# Fitting an antibody to a cysteine-rich KTR protein

The cysteine-rich KTR protein from Lachnoanaerobaculum presents a chemically mixed site, with cysteines and hydrophobic side chains interspersed among lysines and arginines. A binder has to cover nonpolar surface while leaving the neighboring charges and backbone groups with partners or access to water.

Target sequence: MERKEENKIYSMPLLKNIGLQAVGKKGWKLTQCPVCGCKCFETPQARVLRDLKYVGMCTECMLRKRFCNKGVSNAN

Starting antibody Fv: VH: QVQLVQSGAEVKKPGSSVKVSCKASGYTFRDYGIHWVRQAPGQGLEWIGWIELKYGMLEYNEKFKGKATITADESTNTAYMELSSLRSEDTAVYYCARQYDGFILDYWGQGTLVTVSS VL: DIQMTQSPSTLSASVGDRVTITCRSSQSLLLSGGISSVEWYQQKPGKAPKLLIYKASNLQSGVPARFSGSGSGTEFTLTISSLQPDDFATYYCFQGSDRPATFGQGTKVEVK

Structure prediction before any mutation:
């Protein structure tokens, strides 16, 4: 079985997609994406994965990483 | 030590284009973003956009879409910004800066003066 | 777009003075835990900006301890506890959590 490096990432939903009502949800923390800086939510599951040293990013950054890994060079 | 060295000053005519370079050293280039910021004479700082190769990020301030094109070449550790269809209002110092975590700009290039005169 | 409004625009001060510069955002920049990602930059004429404070209150490595930052949500301050000759410069606040990223208009600290 090969090492699953992609299993060491997690995504955080963006504030712009979820809305401000999620700010009050128990265990949800409004934070900033470490990659792009946009406001996103660290869910309780995301916090567990962060504590296990998984690399976190917002959902949009995760999608862009997948396109970059498929050999897409530059995007305008 | 982290260093960003920009290309030299440019004097351009209206309607032409210019490509400013930003050569990075002292760190793993693809792991950090490069931002572009402008400062018109006697004025404040204005964010243009940024590129980051590890996650394939490329984002522009809407104001500069169609004006600025940001690229990077990992083989030379160099980021570029090209300004097209230059006008006198594009006269400014243009800075590159390295992103550290979130949107923190921890190291800056020395700036490149672009002068557009008719 | 979020406007970052600094006050004052110009500040005359003497060496040894306590200097306070404020920055107000047009919308809340509040994150959980009372944290806001606002940076402060120092710029001298003909030079690039230099990072002083990140995430509102954290002092960047190599920056003198007389600099401090505070605030969250919509109001942020940069304080120089005892102004030194090297501190005459223009100061900018910055936010990147809401796009487009925006700088304050700047505060020039000059000799009284």
């Amino acid at each position: 079985m090969e090492r699953k490096e992609e299993n060491k990432i997690y995504s955080m939903p963006l504030l712009k997609n979820i809305g401000l009502q999620a700010v009050g949800k128990k265990g949800w923390k409004l934070t900033q994406c470490p990659v792009c800086g946009c406001k996103c939510f660290e869910t309780p599951q995301a916090r567990v994965l962060r504590d296990l040293k998984y690399v976190g990013m917002c959902t949009e950054c995760m999608l862009r990483k997948r396109f970059c890994n498929k050999g897409v060079s530059n995007a305008n | 030590q982290v260093q960003l060295v920009q290309s030299g000053a440019e004097v351009k005519k209206p309607g032409s284009s210019v490509k400013v370079s930003c050569k990075a050293s002292g760190y793993t280039f693809r792991d950090y973003g490069i931002h572009w910021v402008r400062q018109a004479p006697g004025q404040g700082l204005e964010w243009i956009g940024w590129i980051e190769l590890k996650y394939g990020m490329l984002e522009y301030n809407e104001k500069f879409k169609g004006k600025a094109t940001i690229t990077a070449d990992e083989s030379t550790n160099t980021a570029y910004m090209e300004l097209s269809s230059l006008r006198s209002e594009d006269t400014a110092v243009y800075y590159c800066a390295r992103q550290y975590d979130g949107f923190i700009l921890d190291y800056w290039g020395q700036g490149t003066l672009v002068t557009v005169s008719s | 777009d979020i406007q970052m409004t600094q006050s004052p625009s110009t500040l005359s001060a003497s060496v040894g003075d306590r200097v306070t510069i404020t920055c107000r955002s047009s919308q809340s920049l509040l994150l959980s835990g009372g944290i806001s990602s606002v940076e402060w930059y120092q710029q001298k004429p003909g030079k690039a900006p230099k990072l002083l404070i990140y995430k509102a209150s954290n002092l960047q490595s190599g920056v003198p301890a007389r600099f401090s930052g505070s605030g969250s949500g919509t109001e942020f301050t940069l304080t120089i506890s005892s102004l030194q000759p090297d501190d005459f410069a223009t100061y900018y606040c910055f936010q990147g959590s809401d796009r487009p990223a925006t700088f304050g208009q700047g505060t020039k600290v000059e000799v009284k």

Antibody residues are labeled HC (heavy chain) or LC (light chain) and numbered sequentially along each chain. All structures and binding outcomes here come from computation, not from experiment.

In the starting model, the HC loops meet the target around Pro34 to Cys36 and Met57 to Lys65, while the LC loops meet target Lys29 to Gln32, Cys36 and Lys39. Each design is built on the current lead and compared with it.

## CDR-H3 and the target backbone

The first replacement is HC Q99K, at a glutamine that hydrogen-bonds to the backbone of target Val35. Predicted affinity is higher, and this design becomes the current lead. The lysine bonds to the backbone of both Pro34 and Val35, probably because its long, flexible side chain can place a charged donor between their carbonyl oxygens.

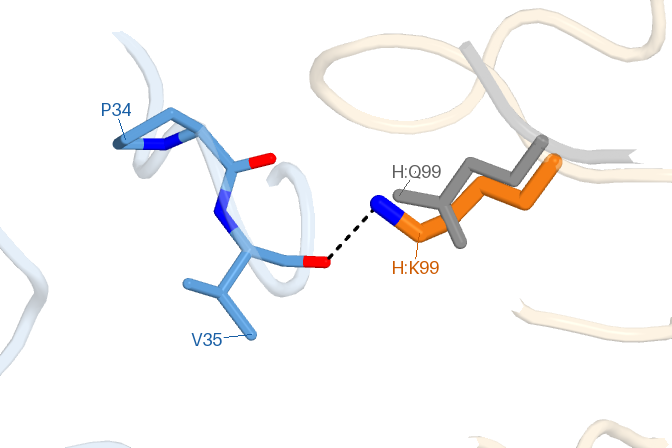
HC Q99K beside target Pro34 and Val35, with the old side chain gray, the new one orange and target residues blue. Each close-up shows one of several predicted models, with close polar atoms joined by dashes; the text goes by what most predictions agree on, which may be fewer bonds.

The next design combines HC D101S, LC L30Y and LC V38L. HC Asp101 grazes target Pro34, LC Leu30 grazes target Leu30, and LC Val38 has no lasting contact. Predicted affinity rises again, and all three are carried forward. Their own contacts hardly change, but LC Leu31, Ser37 and Ser97 gain packing against target Gln32. Meanwhile, LC Ser37 loses its hydrogen bond to Gln32, and LC Leu31 and Asp98 lose packing against target Lys39. The light chain may sit more favorably, though no single replacement can be credited.

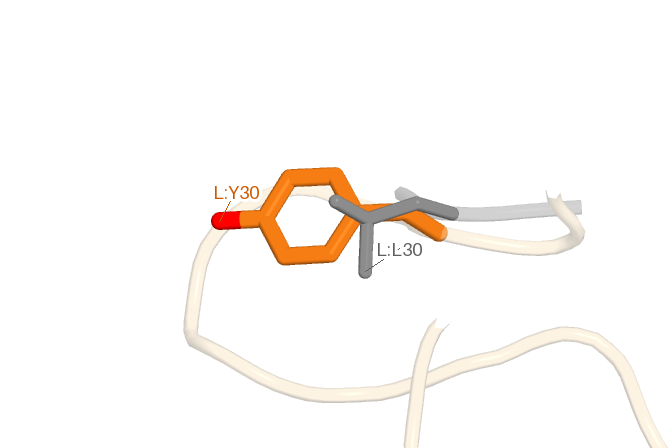
LC L30Y, with no target residue near enough to be drawn.

## CDR-L1 along the target strand

LC Leu31 lies against target Leu30, Thr31 and Gln32. With LC L31N, predicted affinity is far lower, and the model finds no reliable bound arrangement. Asparagine is close to leucine in size, so the likely problem is a polar amide where the surface suits a hydrocarbon.

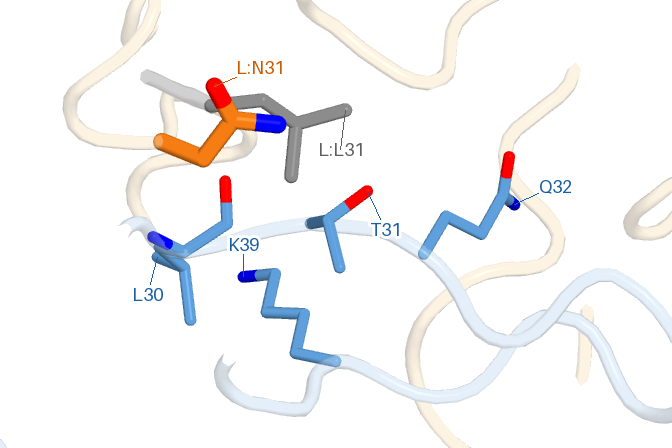
LC L31N with target Leu30, Thr31, Gln32 and Lys39.

LC L31A shortens the same leucine while keeping it nonpolar. This too gives much lower predicted affinity. Alanine only brushes target Leu30, LC Ser32 loses its side-chain hydrogen bond to that residue's backbone, and LC Ser37 and Ser97 no longer rest against target Gln32. Together, these variants suggest that the position needs both bulk and hydrophobicity, and that it supports its neighbors.

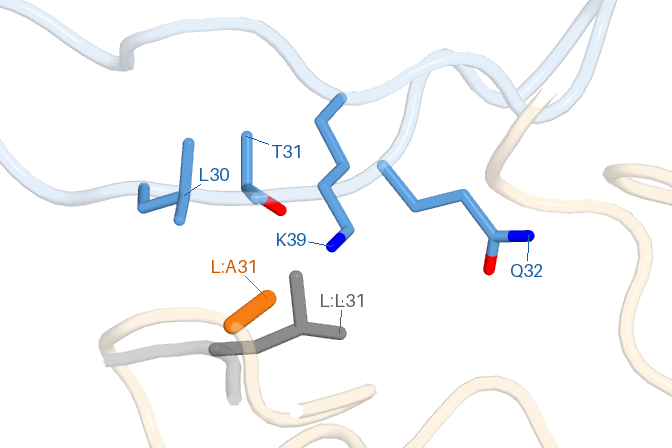
LC L31A with target Leu30, Thr31, Gln32 and Lys39.

LC G33D adds a carboxylate at a glycine with no persistent target contact. Predicted affinity is essentially unchanged, and the current lead stays. The aspartate does lie against target Lys29 and form a salt bridge with it. Such pairs often gain little at a protein surface, since both charges must give up some hydration, and that may apply here.

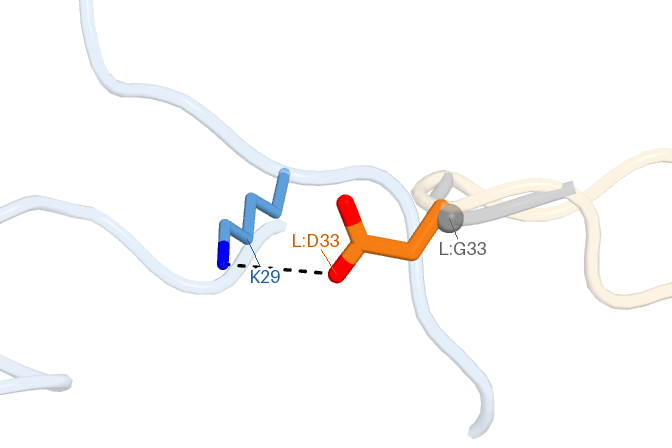
LC G33D with target Lys29.

LC L29I exchanges a leucine that skims target Lys39 for its isomer. Predicted affinity is lower. Isoleucine skims Lys39 too, but LC Leu31, Ser37 and Ser97 all lose their packing against target Gln32. The return of the LC Ser37 hydrogen bond to Gln32 and of LC Asp98 packing against Lys39 does not compensate. Branching next to the backbone may alter the loop's shape.

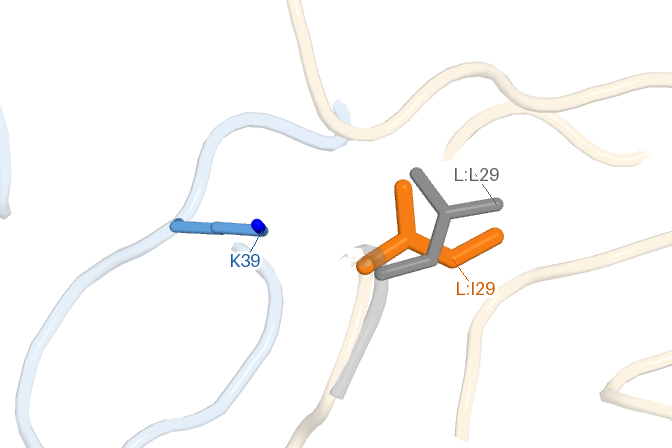
LC L29I with target Lys39.

LC S32G removes the side chain of a serine that nestles against target Lys29 and Leu30, bonding to the Leu30 backbone through both its own backbone and its hydroxyl. The design has lower predicted affinity. Glycine keeps only a faint contact with Leu30, LC Leu31 loses its packing there, and LC Ser37 and Ser97 lose theirs against target Gln32. Losing the hydroxyl and gaining flexibility probably loosens this stretch.

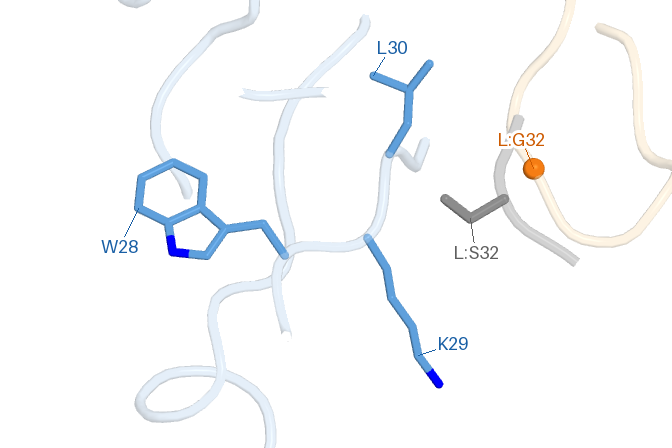
LC S32G with target Trp28, Lys29 and Leu30.

## Across the heavy and light chain contacts

HC Y55H, HC G102K and LC G96D come together. HC Tyr55 covers target Val35, Met57 and Lys65, HC Gly102 shares a backbone hydrogen bond with target Pro34, and LC Gly96 lightly meets target Gln32, Cys36 and Gly37. Predicted affinity falls sharply, and no dependable complex emerges. Histidine offers less nonpolar surface than tyrosine, and charged side chains may not fit where the glycines approach the target, but these effects cannot be separated.

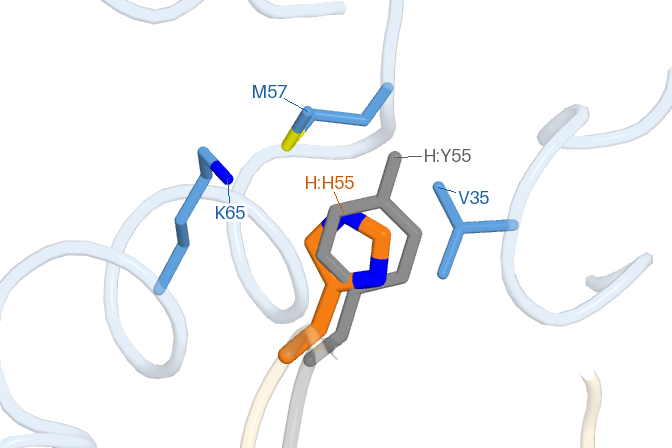
HC Y55H with target Val35, Met57 and Lys65.

Another design joins HC K54S, LC S32T and LC S37L. HC Lys54 is in marginal contact with target Glu5, LC Ser32 bonds to the target Leu30 backbone, and LC Ser37 rests against target Gln32. The result is far lower predicted affinity, with the antibody's placement uncertain. Threonine preserves a hydroxyl but adds a methyl group, and leucine is much larger than serine, so crowding is one possible cause.

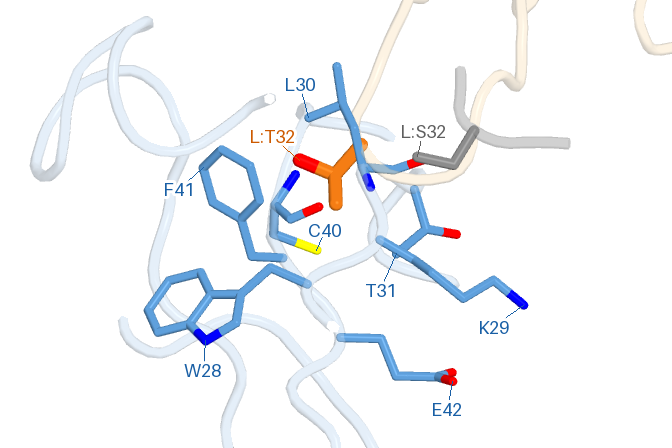
LC S32T laid onto the earlier design's pose, with target Trp28 to Thr31 and Cys40 to Glu42.

HC K99Q restores glutamine in place of the lysine that bonds to the target Pro34 and Val35 backbone. Predicted affinity drops. Only the Val35 bond remains, which supports the inference that reaching Pro34 is useful, even with the other accepted replacements present.

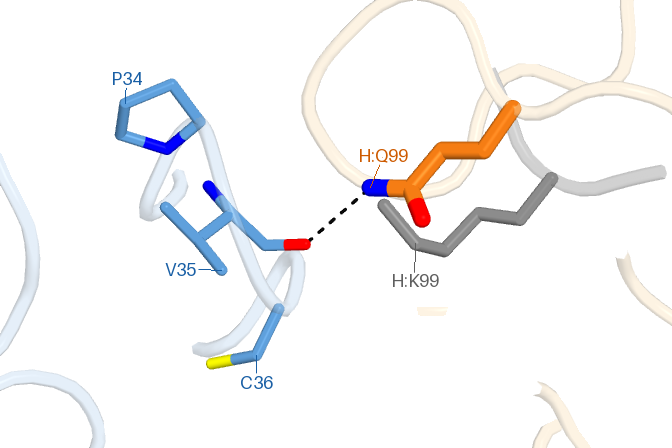
HC K99Q with target Pro34, Val35 and Cys36.

LC S28Y places an aromatic ring on a residue whose backbone hydrogen-bonds to target Lys39. Here predicted affinity is lower. That bond survives, but the ring gains no contact, and LC Leu31, Ser37 and Ser97 again lose their packing against target Gln32. The cost appears to be indirect, perhaps through the seating of the loop.

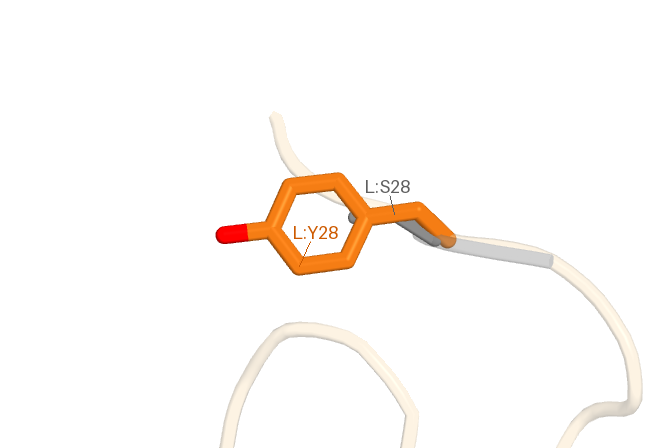
LC S28Y, with no target residue within drawing range.

HC Y55H returns, now with HC S101I and LC S97Q. The tyrosine covers target Val35, Met57 and Lys65, HC Ser101 brushes target Pro34, and LC Ser97 fits against target Gln32 and Lys39. Predicted affinity is much lower, and the model cannot settle on a binding position. Histidine is shared with an earlier large loss and so is suspect, although enlarging either serine could also be responsible.

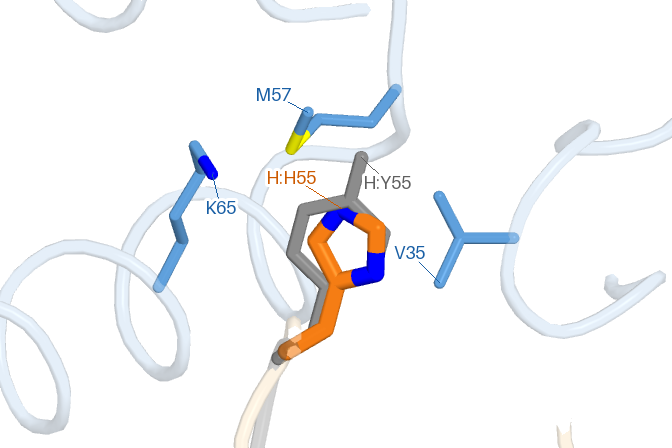
HC Y55H with target Val35, Met57 and Lys65.

HC K54M, LC L31H and LC S32V alter the lysine near target Glu5 and the leucine and serine that together hold target Lys29 to Gln32. This combination lowers predicted affinity greatly and yields no trustworthy complex. Histidine is more polar than leucine, and valine lacks serine's hydroxyl. Both concerns agree with the single replacements at these positions, though the blame cannot be apportioned.

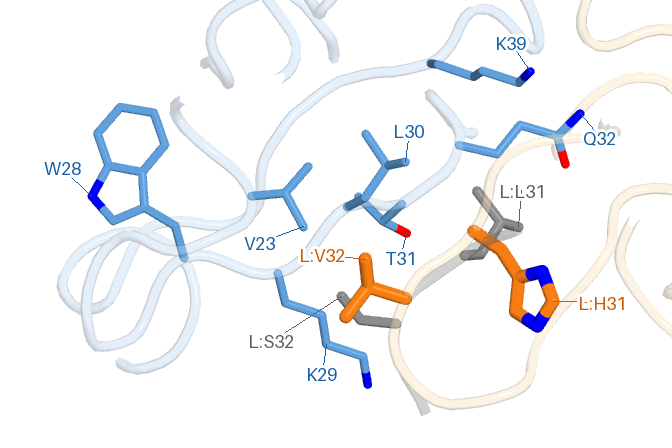
LC S32V and LC L31H with target Val23, Trp28 to Gln32 and Lys39.

## Around target Val35 and Lys39

HC E52N, HC K99R and LC D98S are made together. HC Glu52 grazes target Val35, HC Lys99 bonds to the target Pro34 and Val35 backbone, and LC Asp98 forms a salt bridge with target Lys39. Predicted affinity is lower.

Arginine keeps the backbone bonds and adds packing against Val35, but the asparagine has no steady contact and the serine gives up the salt bridge. The antibody also shifts. LC Ser97 gains a backbone bond with Lys39, while HC Gly102 loses its bond to Pro34, HC Tyr55 leaves target Lys65 and LC Ser37 leaves target Gln32. These losses may outweigh the gains, so arginine itself cannot be judged.

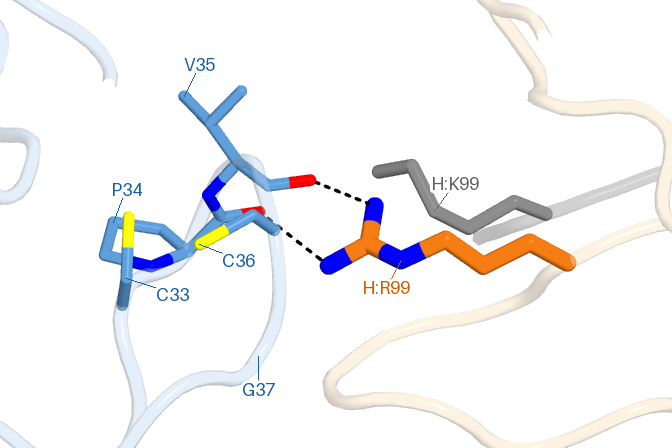
HC K99R with target Cys33 to Gly37.

HC E52L makes the glutamate beside target Val35 nonpolar. Predicted affinity is higher, and the design becomes the current lead. Leucine still only grazes Val35, but HC Tyr55 and Gly56 gain backbone hydrogen bonds with the backbone of target Arg66, and HC Tyr55 now leans against target Phe67. A hydrocarbon beside valine may let CDR-H2 settle better than a polar group does. Removing the charge may not be enough, since the asparagine design shows no such gains, though it carries other changes.

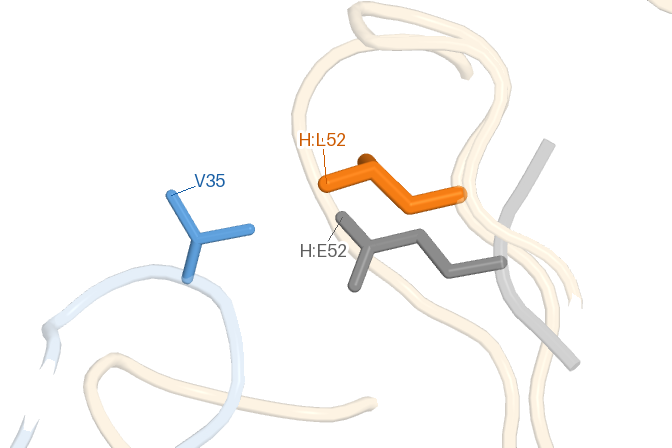
HC E52L with target Val35.

HC S101N, HC G102L and LC S97D change the serine near target Pro34, the glycine bonded to the Pro34 backbone, and the serine against target Gln32 and Lys39. Predicted affinity is far lower, with no well-defined bound arrangement. This is the second large loss involving a side chain at HC position 102, which suggests limited room there, although neither design isolates it.

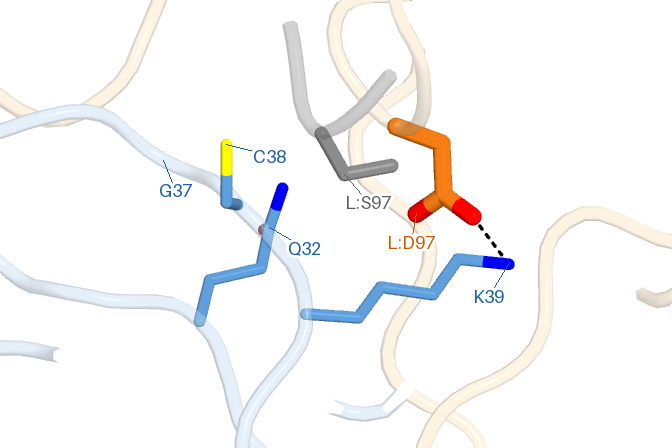
LC S97D with target Gln32, Gly37, Cys38 and Lys39.

## The assembled interface

The best design overall carries HC E52L, Q99K and D101S with LC L30Y and V38L. Its predicted affinity is far higher than that of the starting antibody, and its interface is modeled with moderate confidence.

Final sequence: VH: QVQLVQSGAEVKKPGSSVKVSCKASGYTFRDYGIHWVRQAPGQGLEWIGWILLKYGMLEYNEKFKGKATITADESTNTAYMELSSLRSEDTAVYYCARKYSGFILDYWGQGTLVTVSS VL: DIQMTQSPSTLSASVGDRVTITCRSSQSLYLSGGISSLEWYQQKPGKAPKLLIYKASNLQSGVPARFSGSGSGTEFTLTISSLQPDDFATYYCFQGSDRPATFGQGTKVEVK

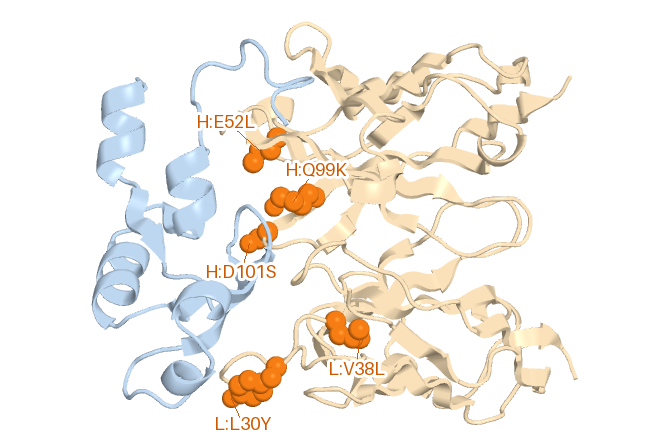
The whole final complex, with the target pale blue, the antibody pale orange and side chains that differ from the start as orange spheres.

## What this target asks of a binder

On the heavy chain, the predictions favor a long cationic donor, lysine, at position 99 for the target Pro34 and Val35 backbone, and a nonpolar leucine at 52. HC Trp50, Tyr55, Met57 and Phe103 together cover target Val35 to Gly37, while HC Ile51 and Leu58 reach target Val72. Of these, only Tyr55 is varied, and only in combinations, so the case for keeping it is tentative, as it is for HC Gly102.

On the light chain, they favor a bulky hydrophobic leucine at 31 and a small hydroxyl-bearing serine at 32 against target Lys29 to Gln32. LC Ser37 and Ser97 complete the fit around Gln32, and LC Asp98 pairs with target Lys39, though none of these is tested alone.

The predictions argue against shrinking LC Leu31 or making it polar, removing the LC Ser32 hydroxyl, and placing tyrosine at LC 28 or isoleucine at LC 29. An added salt bridge to target Lys29 brings no computed gain. The favored pattern is hydrogen bonding to the target's backbone, supported by close nonpolar packing.